Mutating a minibinder against a bacterial protein-tyrosine-phosphatase

Target, a protein-tyrosine-phosphatase from Acidobacteriota: MKVLFVCSGNICRSPMAAEYFRQRAPGAGLSHVVVGSAGLLGIDDAPASLESVRAMREIGIDLDAHRSTGLTARELRSSDLVVVMTDDHVDEITARFEGSIAELHKLRAFEKGSQPSTVAPDLDDPIGRSESFYQKQIPILSRCVDHLFLYLKYDDRRI

Starting design, an 88-residue minibinder: RKMTDEDIRRAIDYFLGDVLSEEEKEEIFNAMRRARDNPENIDELDEVIKYLEKKLYDPKVSEESKRKIRAFIQILEALLEKILRDNQ

In silico complex, binder last:
């Protein structure tokens, strides 16, 4: 099973979500799940933003090794679940990439529980924002990924 | 894979759209495109980086804009490194 987190630059939101997932999935019984991230802007090999690195370090997660990658049709086709941040990301993927995606949700569809909501807010873009903005965003991101673990663990469609 | 013209325009608009004029963005677009297409133009990326670094010390540029500019400089540095690797 493969989960792909997608944002615009692949230097803030999607690297934070993916690395949180990667490091916490074993404790949730999901060591077999492969996780990655990509960006719609097509930026390759860039590090995570300084603010993202600092914010994740405060919760013990190291982003220093992250290098951005542009989203490709191959990566989309190989993913069982794609998690985006905003409605604009859904629209952009749909407009730019042909073919069906097995399953697509916004990250904040998981904010209230393990069953993804059909209507959910966007995870706002933190680029250019202060450290306090990131500090407020991290708990939201963490809660969503923790609920996603429960969704993946107890969804009979994935067994 | 290489950034397309559309990728370059999206990145410039995303990071620099609130801080640079349309003329400045077009000059950066052309510099990135030319360096992508011909390694002999790699010095144009260095010139863009130096131009943007001056913005980091400009007190009229907001802290939000400076954080975006710094992120874009990292992207330009990554592109420059890729061009150097691919042509050695």
């Amino acid at each position: 099973m493969k989960v792909l987190f997608v944002c615009s630059g692949n230097i803030c939101r999607s690297p934070m979500a993916a690395e949180y997932f990667r490091q916490r999935a074993p404790g949730a019984g999901l060591s077999h799940v492969v996780v990655g991230s990509a960006g719609l802007l097509g930026i390759d090999d860039a590090p995570a933003s300084l603010e993202s690195v600092r914010a994740m370090r405060e919760i013990g997660i190291d982003l220093d090794a992250h290098r951005s990658t542009g989203l490709t049709a191959r990566e989309l086709r190989s993913s069982d679940l794609v998690v985006v941040m905003t409605d604009d990301h859904v629209d952009e993927i749909t407009a730019r990439f042909e073919g069906s995606i097995a399953e697509l949700h916004k990250l904040r569809a998981f904010e209230k529980g393990s069953q993804p909501s059909t209507v959910a807010p966007d995870l706002d873009d933190p680029i250019g924002r202060s450290e306090s903005f990131y500090q407020k965003q991290i708990p939201i991101l963490s809660r969503c990924v923790d609920h996603l673990f429960l969704y993946l663990k107890y969804d009979d469609r994935r067994i | 894979r290489k950034m397309t013209d559309e990728d370059i325009r999206r990145a410039i608009d995303y990071f620099l759209g609130d801080v640079l004029s349309e003329e400045e963005k077009e000059e950066i677009f052309n510099a990135m495109r030319r360096a992508r297409d011909n390694p002999e133009n790699i010095d144009e990326l260095d010139e863009v980086i130096k131009y943007l670094e001056k913005k980091l010390y400009d007190p009229k540029v907001s802290e939000e804009s400076k954080r975006k500019i710094r992120a874009f400089i990292q992207i330009l540095e990554a592109l420059l490194e890729k061009i150097l690797r691919d042509n050695q």

The site lies mostly on target loops, where hydrophobic Ile11, Leu41, Ile43 and Ile127 sit among charged residues such as Asp45, Glu92, Arg96 and Asp125. The binder meets it with helix 1 (Asp7, Arg10, Tyr14, Phe15) and helix 4 (Glu64, Arg67, Lys68, Gln74, Ile75, Ala78, Arg85). All structures and outcomes here come from computation, with nothing measured at the bench. Each candidate is made from the incumbent, the best design so far, and compared with it.

Candidate 1. Ala78 to Lys, on binder helix 4, replaces a methyl group resting against target Asp45. The candidate is far inferior by the score, and the starting design remains the incumbent. The model cannot place the mutant reliably, so there are no new contacts to read. Lysine beside aspartate looks attractive on charge alone, but the position probably lacks room for a long side chain.

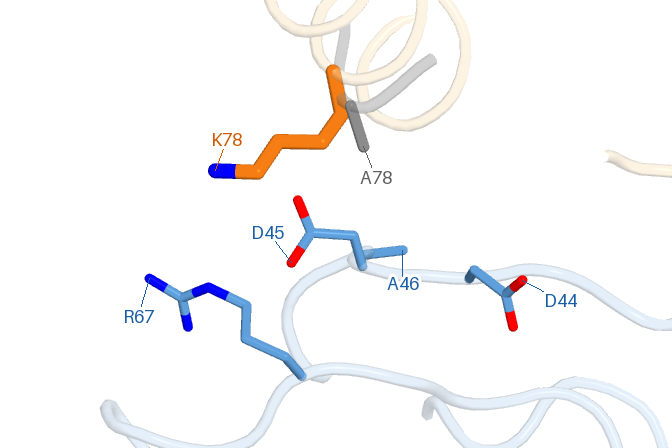
Binder Ala78 to Lys, with the old side chain in gray, the new one in orange, and target Asp44, Asp45, Ala46 and Arg67 in blue. Throughout, dashed lines are the polar contacts of just the one model drawn; some don't hold up in repeat predictions, and the text doesn't count them.

Candidate 2. Asp7 to Gly removes a helix 1 side chain that lies against target Leu41. By the score this is inferior, and it is dropped. Gly7 only grazes Leu41, and the salt bridge from binder Arg85 to target Asp45 disappears, although binder Arg1 gains a hydrogen bond to target Thr69 and binder Arg67 reaches target Ser130. The lost contacts may contribute, as may glycine's tendency to loosen a helix.

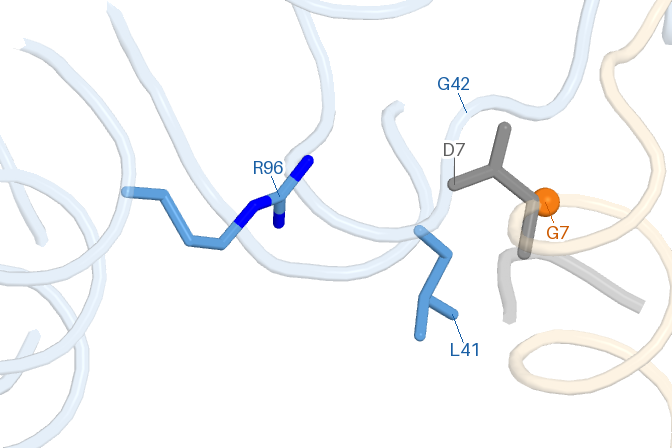
Binder Asp7 to Gly, with target Leu41, Gly42 and Arg96.

Candidate 3. Arg10 to Glu reverses a charge on helix 1. The arginine leans on target Leu41 and Arg96, despite sharing the latter's charge, and forms a salt bridge with target Glu92. The result is inferior by the score, so Arg10 stays. Glu10 keeps neither the packing nor the bridge and puts a negative charge near Glu92. Repulsion and reduced packing are the likely costs.

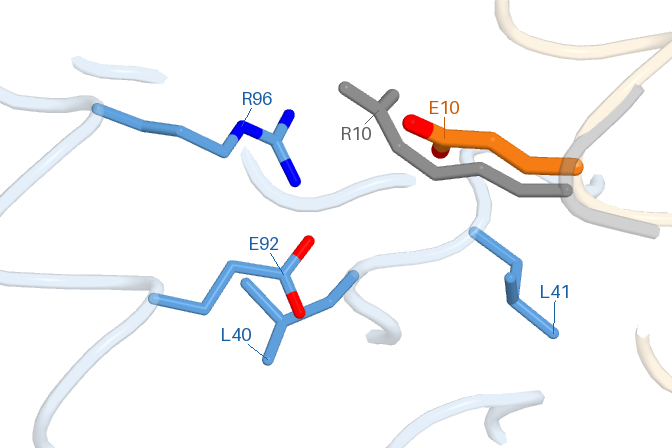
Binder Arg10 to Glu, with target Leu40, Leu41, Glu92 and Arg96.

Candidate 4. Arg1 to Tyr, Arg10 to Met and Ala78 to Ile come together. At the binder's N-terminus, Arg1 brushes target Gly42, Asp44, Gly70 and Thr72; Arg10 meets target Leu41, Glu92 and Arg96; Ala78 sits against target Asp45. This combination is far inferior by the score and is discarded. No dependable binding arrangement emerges. The cause is not isolated, though a second poor result with a larger residue at 78 fits the idea of limited room.

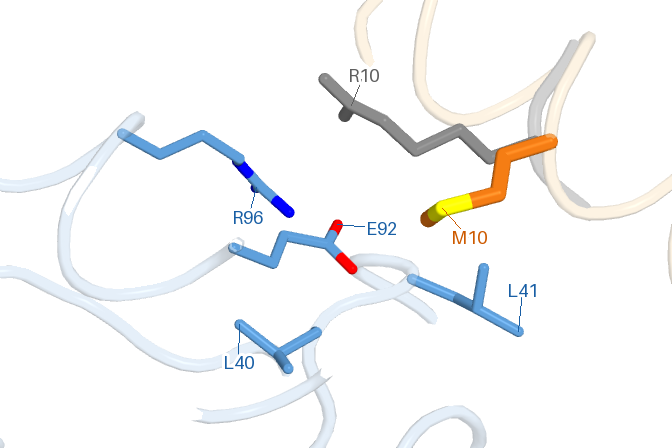
Binder Arg10 to Met, overlaid on the incumbent's pose, with target Leu40, Leu41, Glu92 and Arg96.

Candidate 5. Ile75 to Val trims one carbon from a helix 4 side chain in contact with target Ile43. The candidate is superior by the score and becomes the incumbent. Val75 still meets Ile43, while binder Arg67 gains contact with target Ser130 and binder Arg10 loses its salt bridge to target Glu92. The smaller hydrophobic residue may let the helix settle more comfortably, but the contacts do not clearly explain the gain.

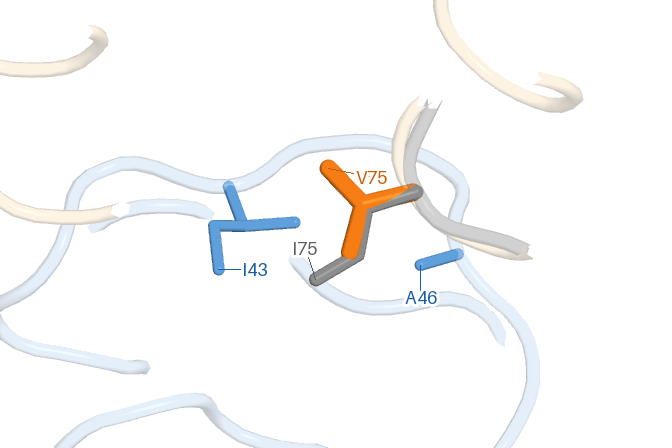
Binder Ile75 to Val, with target Ile43 and Ala46.

Candidate 6. Lys50 to Ala changes a helix 3 residue with no lasting target contact. It is level with the incumbent by the score and is not kept. Ala50 also stays off the target. Elsewhere, binder Met3 meets target Gly42 and binder Arg10 regains its bridge to target Glu92, which suggests that this bridge alone decides little.

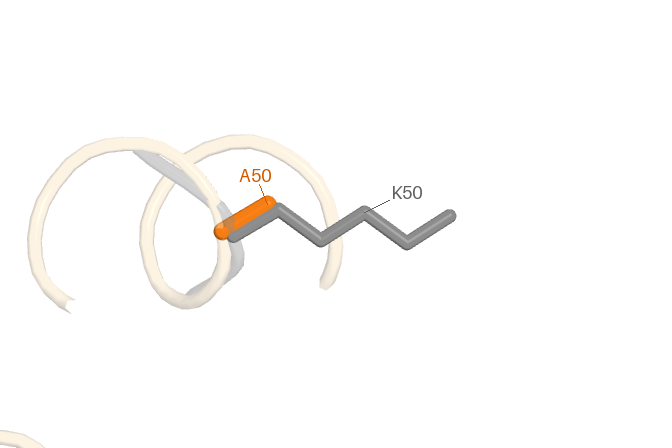
Binder Lys50 to Ala, with no target residue near enough to draw.

Candidate 7. Arg33 to Lys exchanges basic residues on helix 2, at a position that does not engage the target. The score is essentially unchanged, and the incumbent stands. Lys33 makes no consistent contact either, so the target probably sees the same surface.

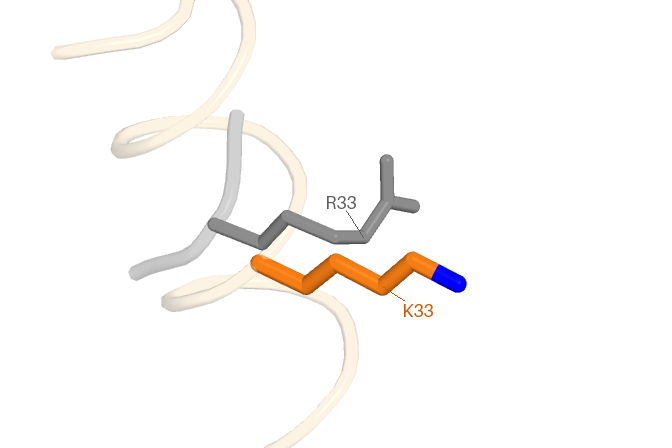
Binder Arg33 to Lys, with no target residue in drawing range.

Candidate 8. The mutations are Arg1 to Ser, Asp7 to Glu and Glu23 to Gly. In the incumbent, Arg1 lightly touches target Asp44 and Thr72, Asp7 rests on target Gly42, and Glu23 on helix 2 has no regular partner on the target. By the score the trio is superior, and all three join Val75 in the new incumbent. Ser1 skims Asp44, Gly23 remains unengaged, and Glu7 lies against target Leu41. Binder Arg10 recovers Leu41 and its bridge to target Glu92, while binder Ala11 eases away from target Ile43. Glutamate's extra reach may seat helix 1 better, but the credit cannot be divided among the mutations.

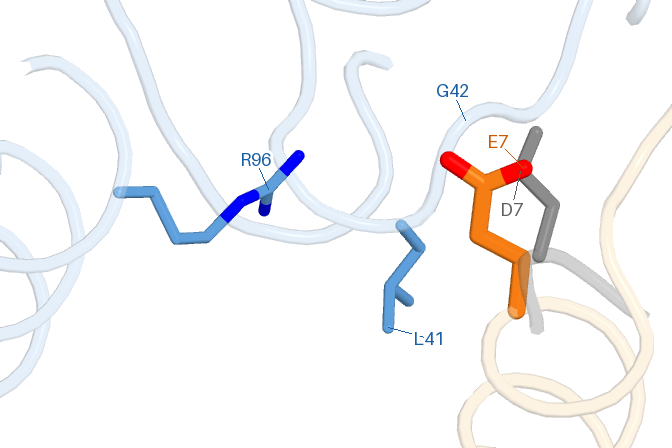
Binder Asp7 to Glu, with target Leu41, Gly42 and Arg96.

Candidate 9. Arg10 to Lys and Asp13 to Glu on helix 1 accompany Ala71 to Glu on helix 4. Arg10 contacts target Leu41 and Glu92 near Arg96, binder Asp13 has no stable contact, and Ala71 just reaches target Ile11 and Ile127. The candidate is comparable by the score and is set aside. Lys10 keeps the salt bridge but loses Leu41. Glu71 fits against target Ile11, Ser49 and Ile127 and hydrogen-bonds to the Leu50 backbone, yet approaches the like charge of Glu51. Binder Arg67 trades packing for a salt bridge with Glu51, and binder Lys82 pairs with target Asp44. These gains may be offset by repulsion and the cost of partly burying a carboxylate.

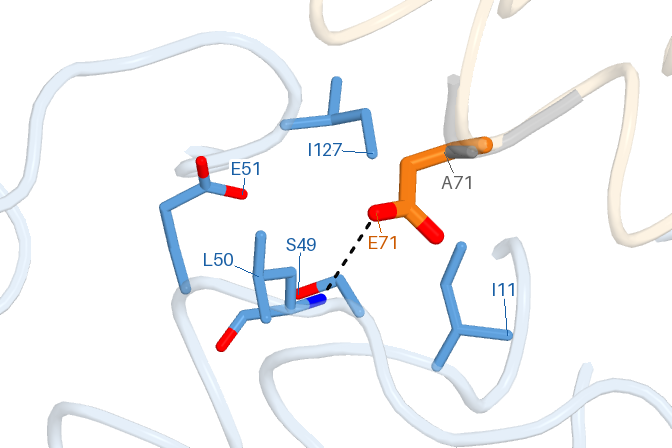
Binder Ala71 to Glu, with target Ile11, Ser49, Leu50, Glu51 and Ile127.

Candidate 10. Lys2 to Pro and Glu40 to Lys fall in binder loops, and Glu6 to Tyr in helix 1. None of the old residues touches the target consistently. The score hardly moves, and the mutations are not carried forward. Only Tyr6 makes a contact, against target Arg96. Aromatic rings often pair well with arginine, but this pairing may be too peripheral to matter.

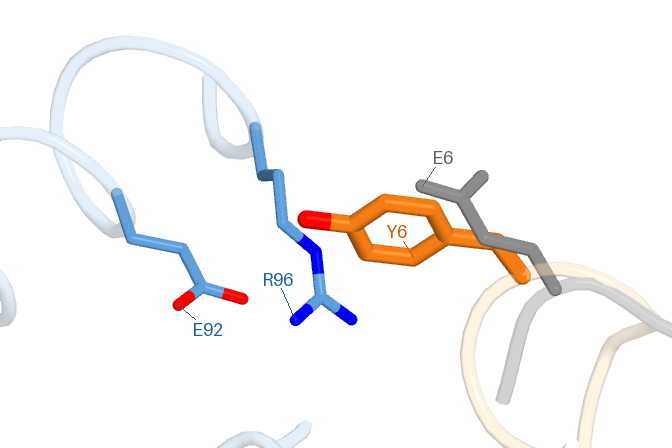
Binder Glu6 to Tyr, with target Glu92 and Arg96.

Candidate 11. Glu27 to Ala removes a helix 2 charge that has no persistent target partner. By the score it is on a par with the incumbent, which stays. Ala27 likewise lies outside the interface, the likely reason it makes so little difference.

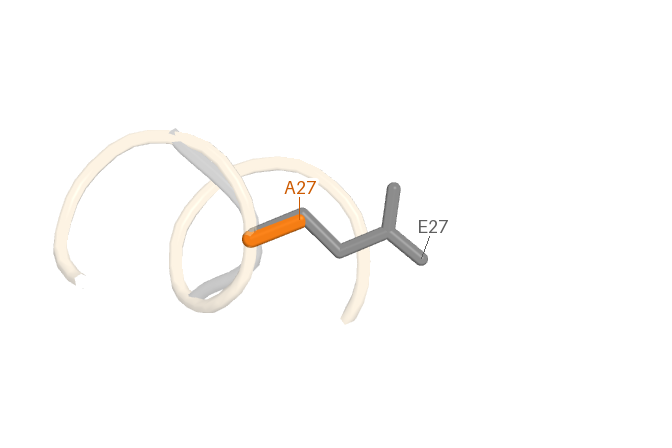
Binder Glu27 to Ala, with no target residue close enough to show.

Candidate 12. Glu7 to Gln is combined with Arg70 to Asn and Val75 to Arg, both on helix 4. Glu7 touches target Leu41, Val75 touches target Ile43, and Arg70 has no sustained contact. The set proves far inferior by the score and is rejected. The prediction no longer settles on a bound position. A long, charged residue pushed against hydrophobic Ile43 is the leading suspect, although it is not tested alone.

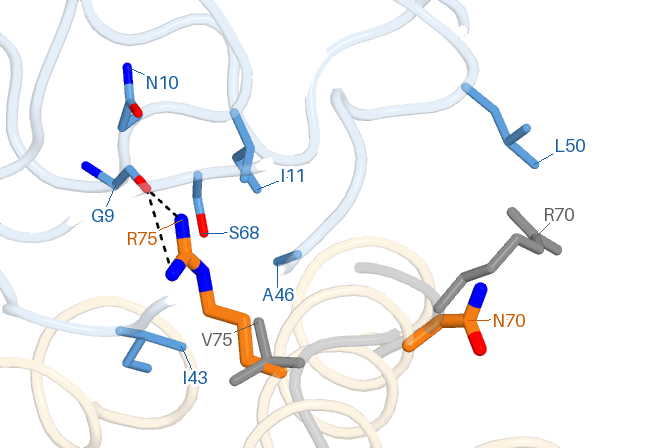
Binder Val75 to Arg and Arg70 to Asn, with target residues including Ile11, Ile43, Ala46 and Leu50.

Candidate 13. Tyr14 to Val, Ala71 to Phe and Val75 to Tyr redistribute the binder's aromatic rings. Tyr14 nestles among target Ser8, Leu41, Asp125 and Ile127 and hydrogen-bonds to Asp125; Ala71 grazes target Ile11 and Ile127; Val75 meets target Ile43. By the score the candidate is far inferior, and the incumbent holds. Val14 keeps no regular contact. Phe71 reaches target Ile11, Ala46 and Ser49, and Tyr75 retains Ile43, but binder Ala78 loses target Asp45 and Ala46, and binder Arg67 loses target Glu51. Removing the tyrosine anchor and wedging helix 4 outward with bulky rings are both plausible causes.

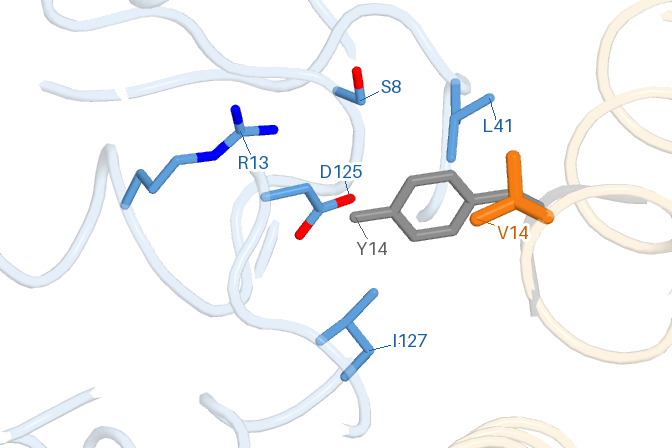
Binder Tyr14 to Val, with target Ser8, Arg13, Leu41, Asp125 and Ile127.

Candidate 14. Ala11 to Met lengthens a helix 1 residue in faint contact with target Leu41 and Ile43. It is roughly equal by the score and is not adopted. Met11 settles against Ile43 while binder Glu7 loses Leu41, so one contact appears to be exchanged for another.

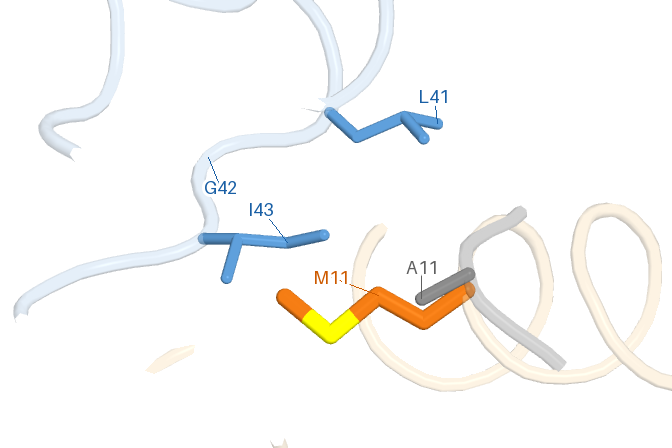
Binder Ala11 to Met, with target Leu41, Gly42 and Ile43.

Candidate 15. Glu7 to Ser, Arg67 to Asn and Lys68 to Asn shorten three charged side chains. Glu7 rests on target Leu41. Binder Arg67 lies along target Glu51, Gly128 and Arg129, hydrogen-bonding to the Gly128 backbone, and Lys68 covers target Ile127 and Gly128. The outcome is far inferior by the score, and none is kept. Ser7 bonds to the Leu41 backbone and touches target Gly42, Asn67 retains only Gly128 and its hydrogen bond, and Asn68 scarcely reaches the target. Binder Met3 and Ala11 gain target Ile43, but Arg10 loses its bridge to target Glu92 and Ala78 leaves target Asp45. The long side chains probably supply packing that hydrogen bonds cannot replace, though their separate effects are unknown.

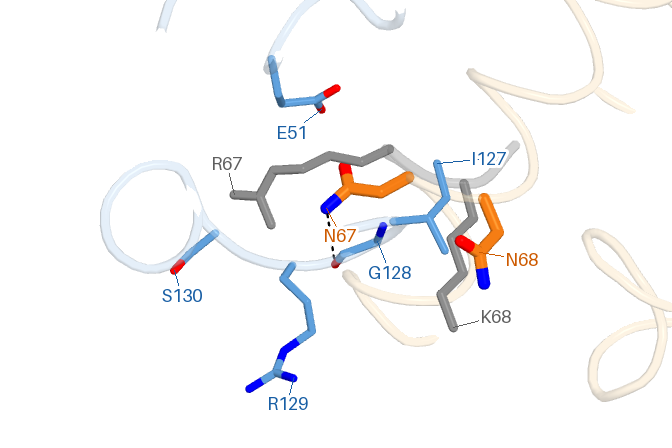
Binder Arg67 to Asn and Lys68 to Asn, with target Glu51, Ile127, Gly128, Arg129 and Ser130.

Candidate 16. Asp86 to Glu extends an acid near the end of helix 4 that has no consistent target contact. The score is about the same, leaving the incumbent in place. Glu86 also stays clear of the target. Binder Lys82 gains a salt bridge to target Asp44, perhaps too exposed to water to add much.

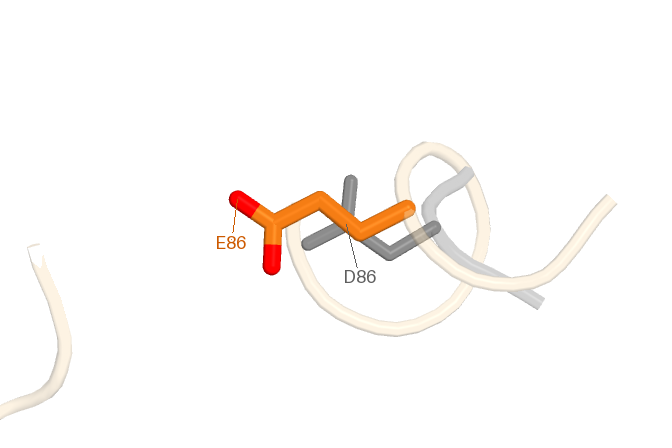
Binder Asp86 to Glu, with no target residue near enough to appear.

The best design overall is candidate 8, which carries Arg1 to Ser, Asp7 to Glu, Glu23 to Gly and Ile75 to Val. It is superior to the start by the score, and its interface is predicted with confidence.

Final sequence: SKMTDEEIRRAIDYFLGDVLSEGEKEEIFNAMRRARDNPENIDELDEVIKYLEKKLYDPKVSEESKRKIRAFIQVLEALLEKILRDNQ

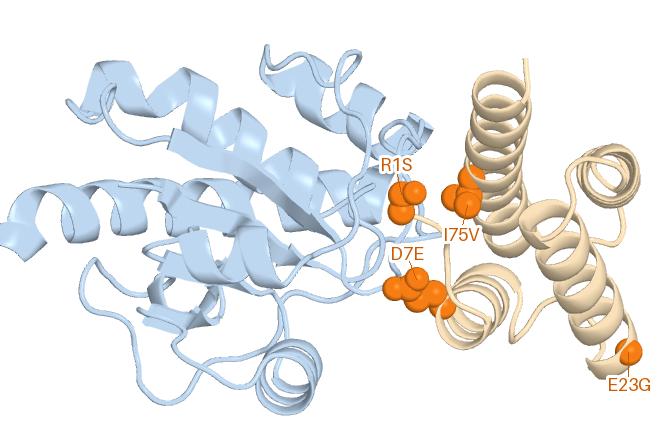
The whole final complex, with the target in pale blue, the binder in pale orange and the side chains that differ from the start as orange spheres.

For this target, the predictions favor two helices fitted closely over the hydrophobic loop residues. On binder helix 1, Tyr14 combines ring packing with a hydrogen bond to target Asp125, and Phe15, never varied, covers target Ile11, Ile43 and Ile127. Position 10 suits a long, positive side chain near target Glu92. Position 7 suits glutamate against target Leu41, though that evidence comes from a combined change. On helix 4, the predictions favor a compact hydrophobic valine at 75 against target Ile43, alanine at 78 against target Asp45 and Ala46, and probably long side chains at 67 and 68 along target Ile127 to Arg129.

They disfavor glycine at binder position 7, an acid at 10 and lysine at 78. Combined mutations also warn, less directly, against shrinking 14, 67 or 68 and against bulky residues at 75 or 78. Single changes on helices 2 and 3, and extra contacts or salt bridges at the rim, leave predicted binding about where it was.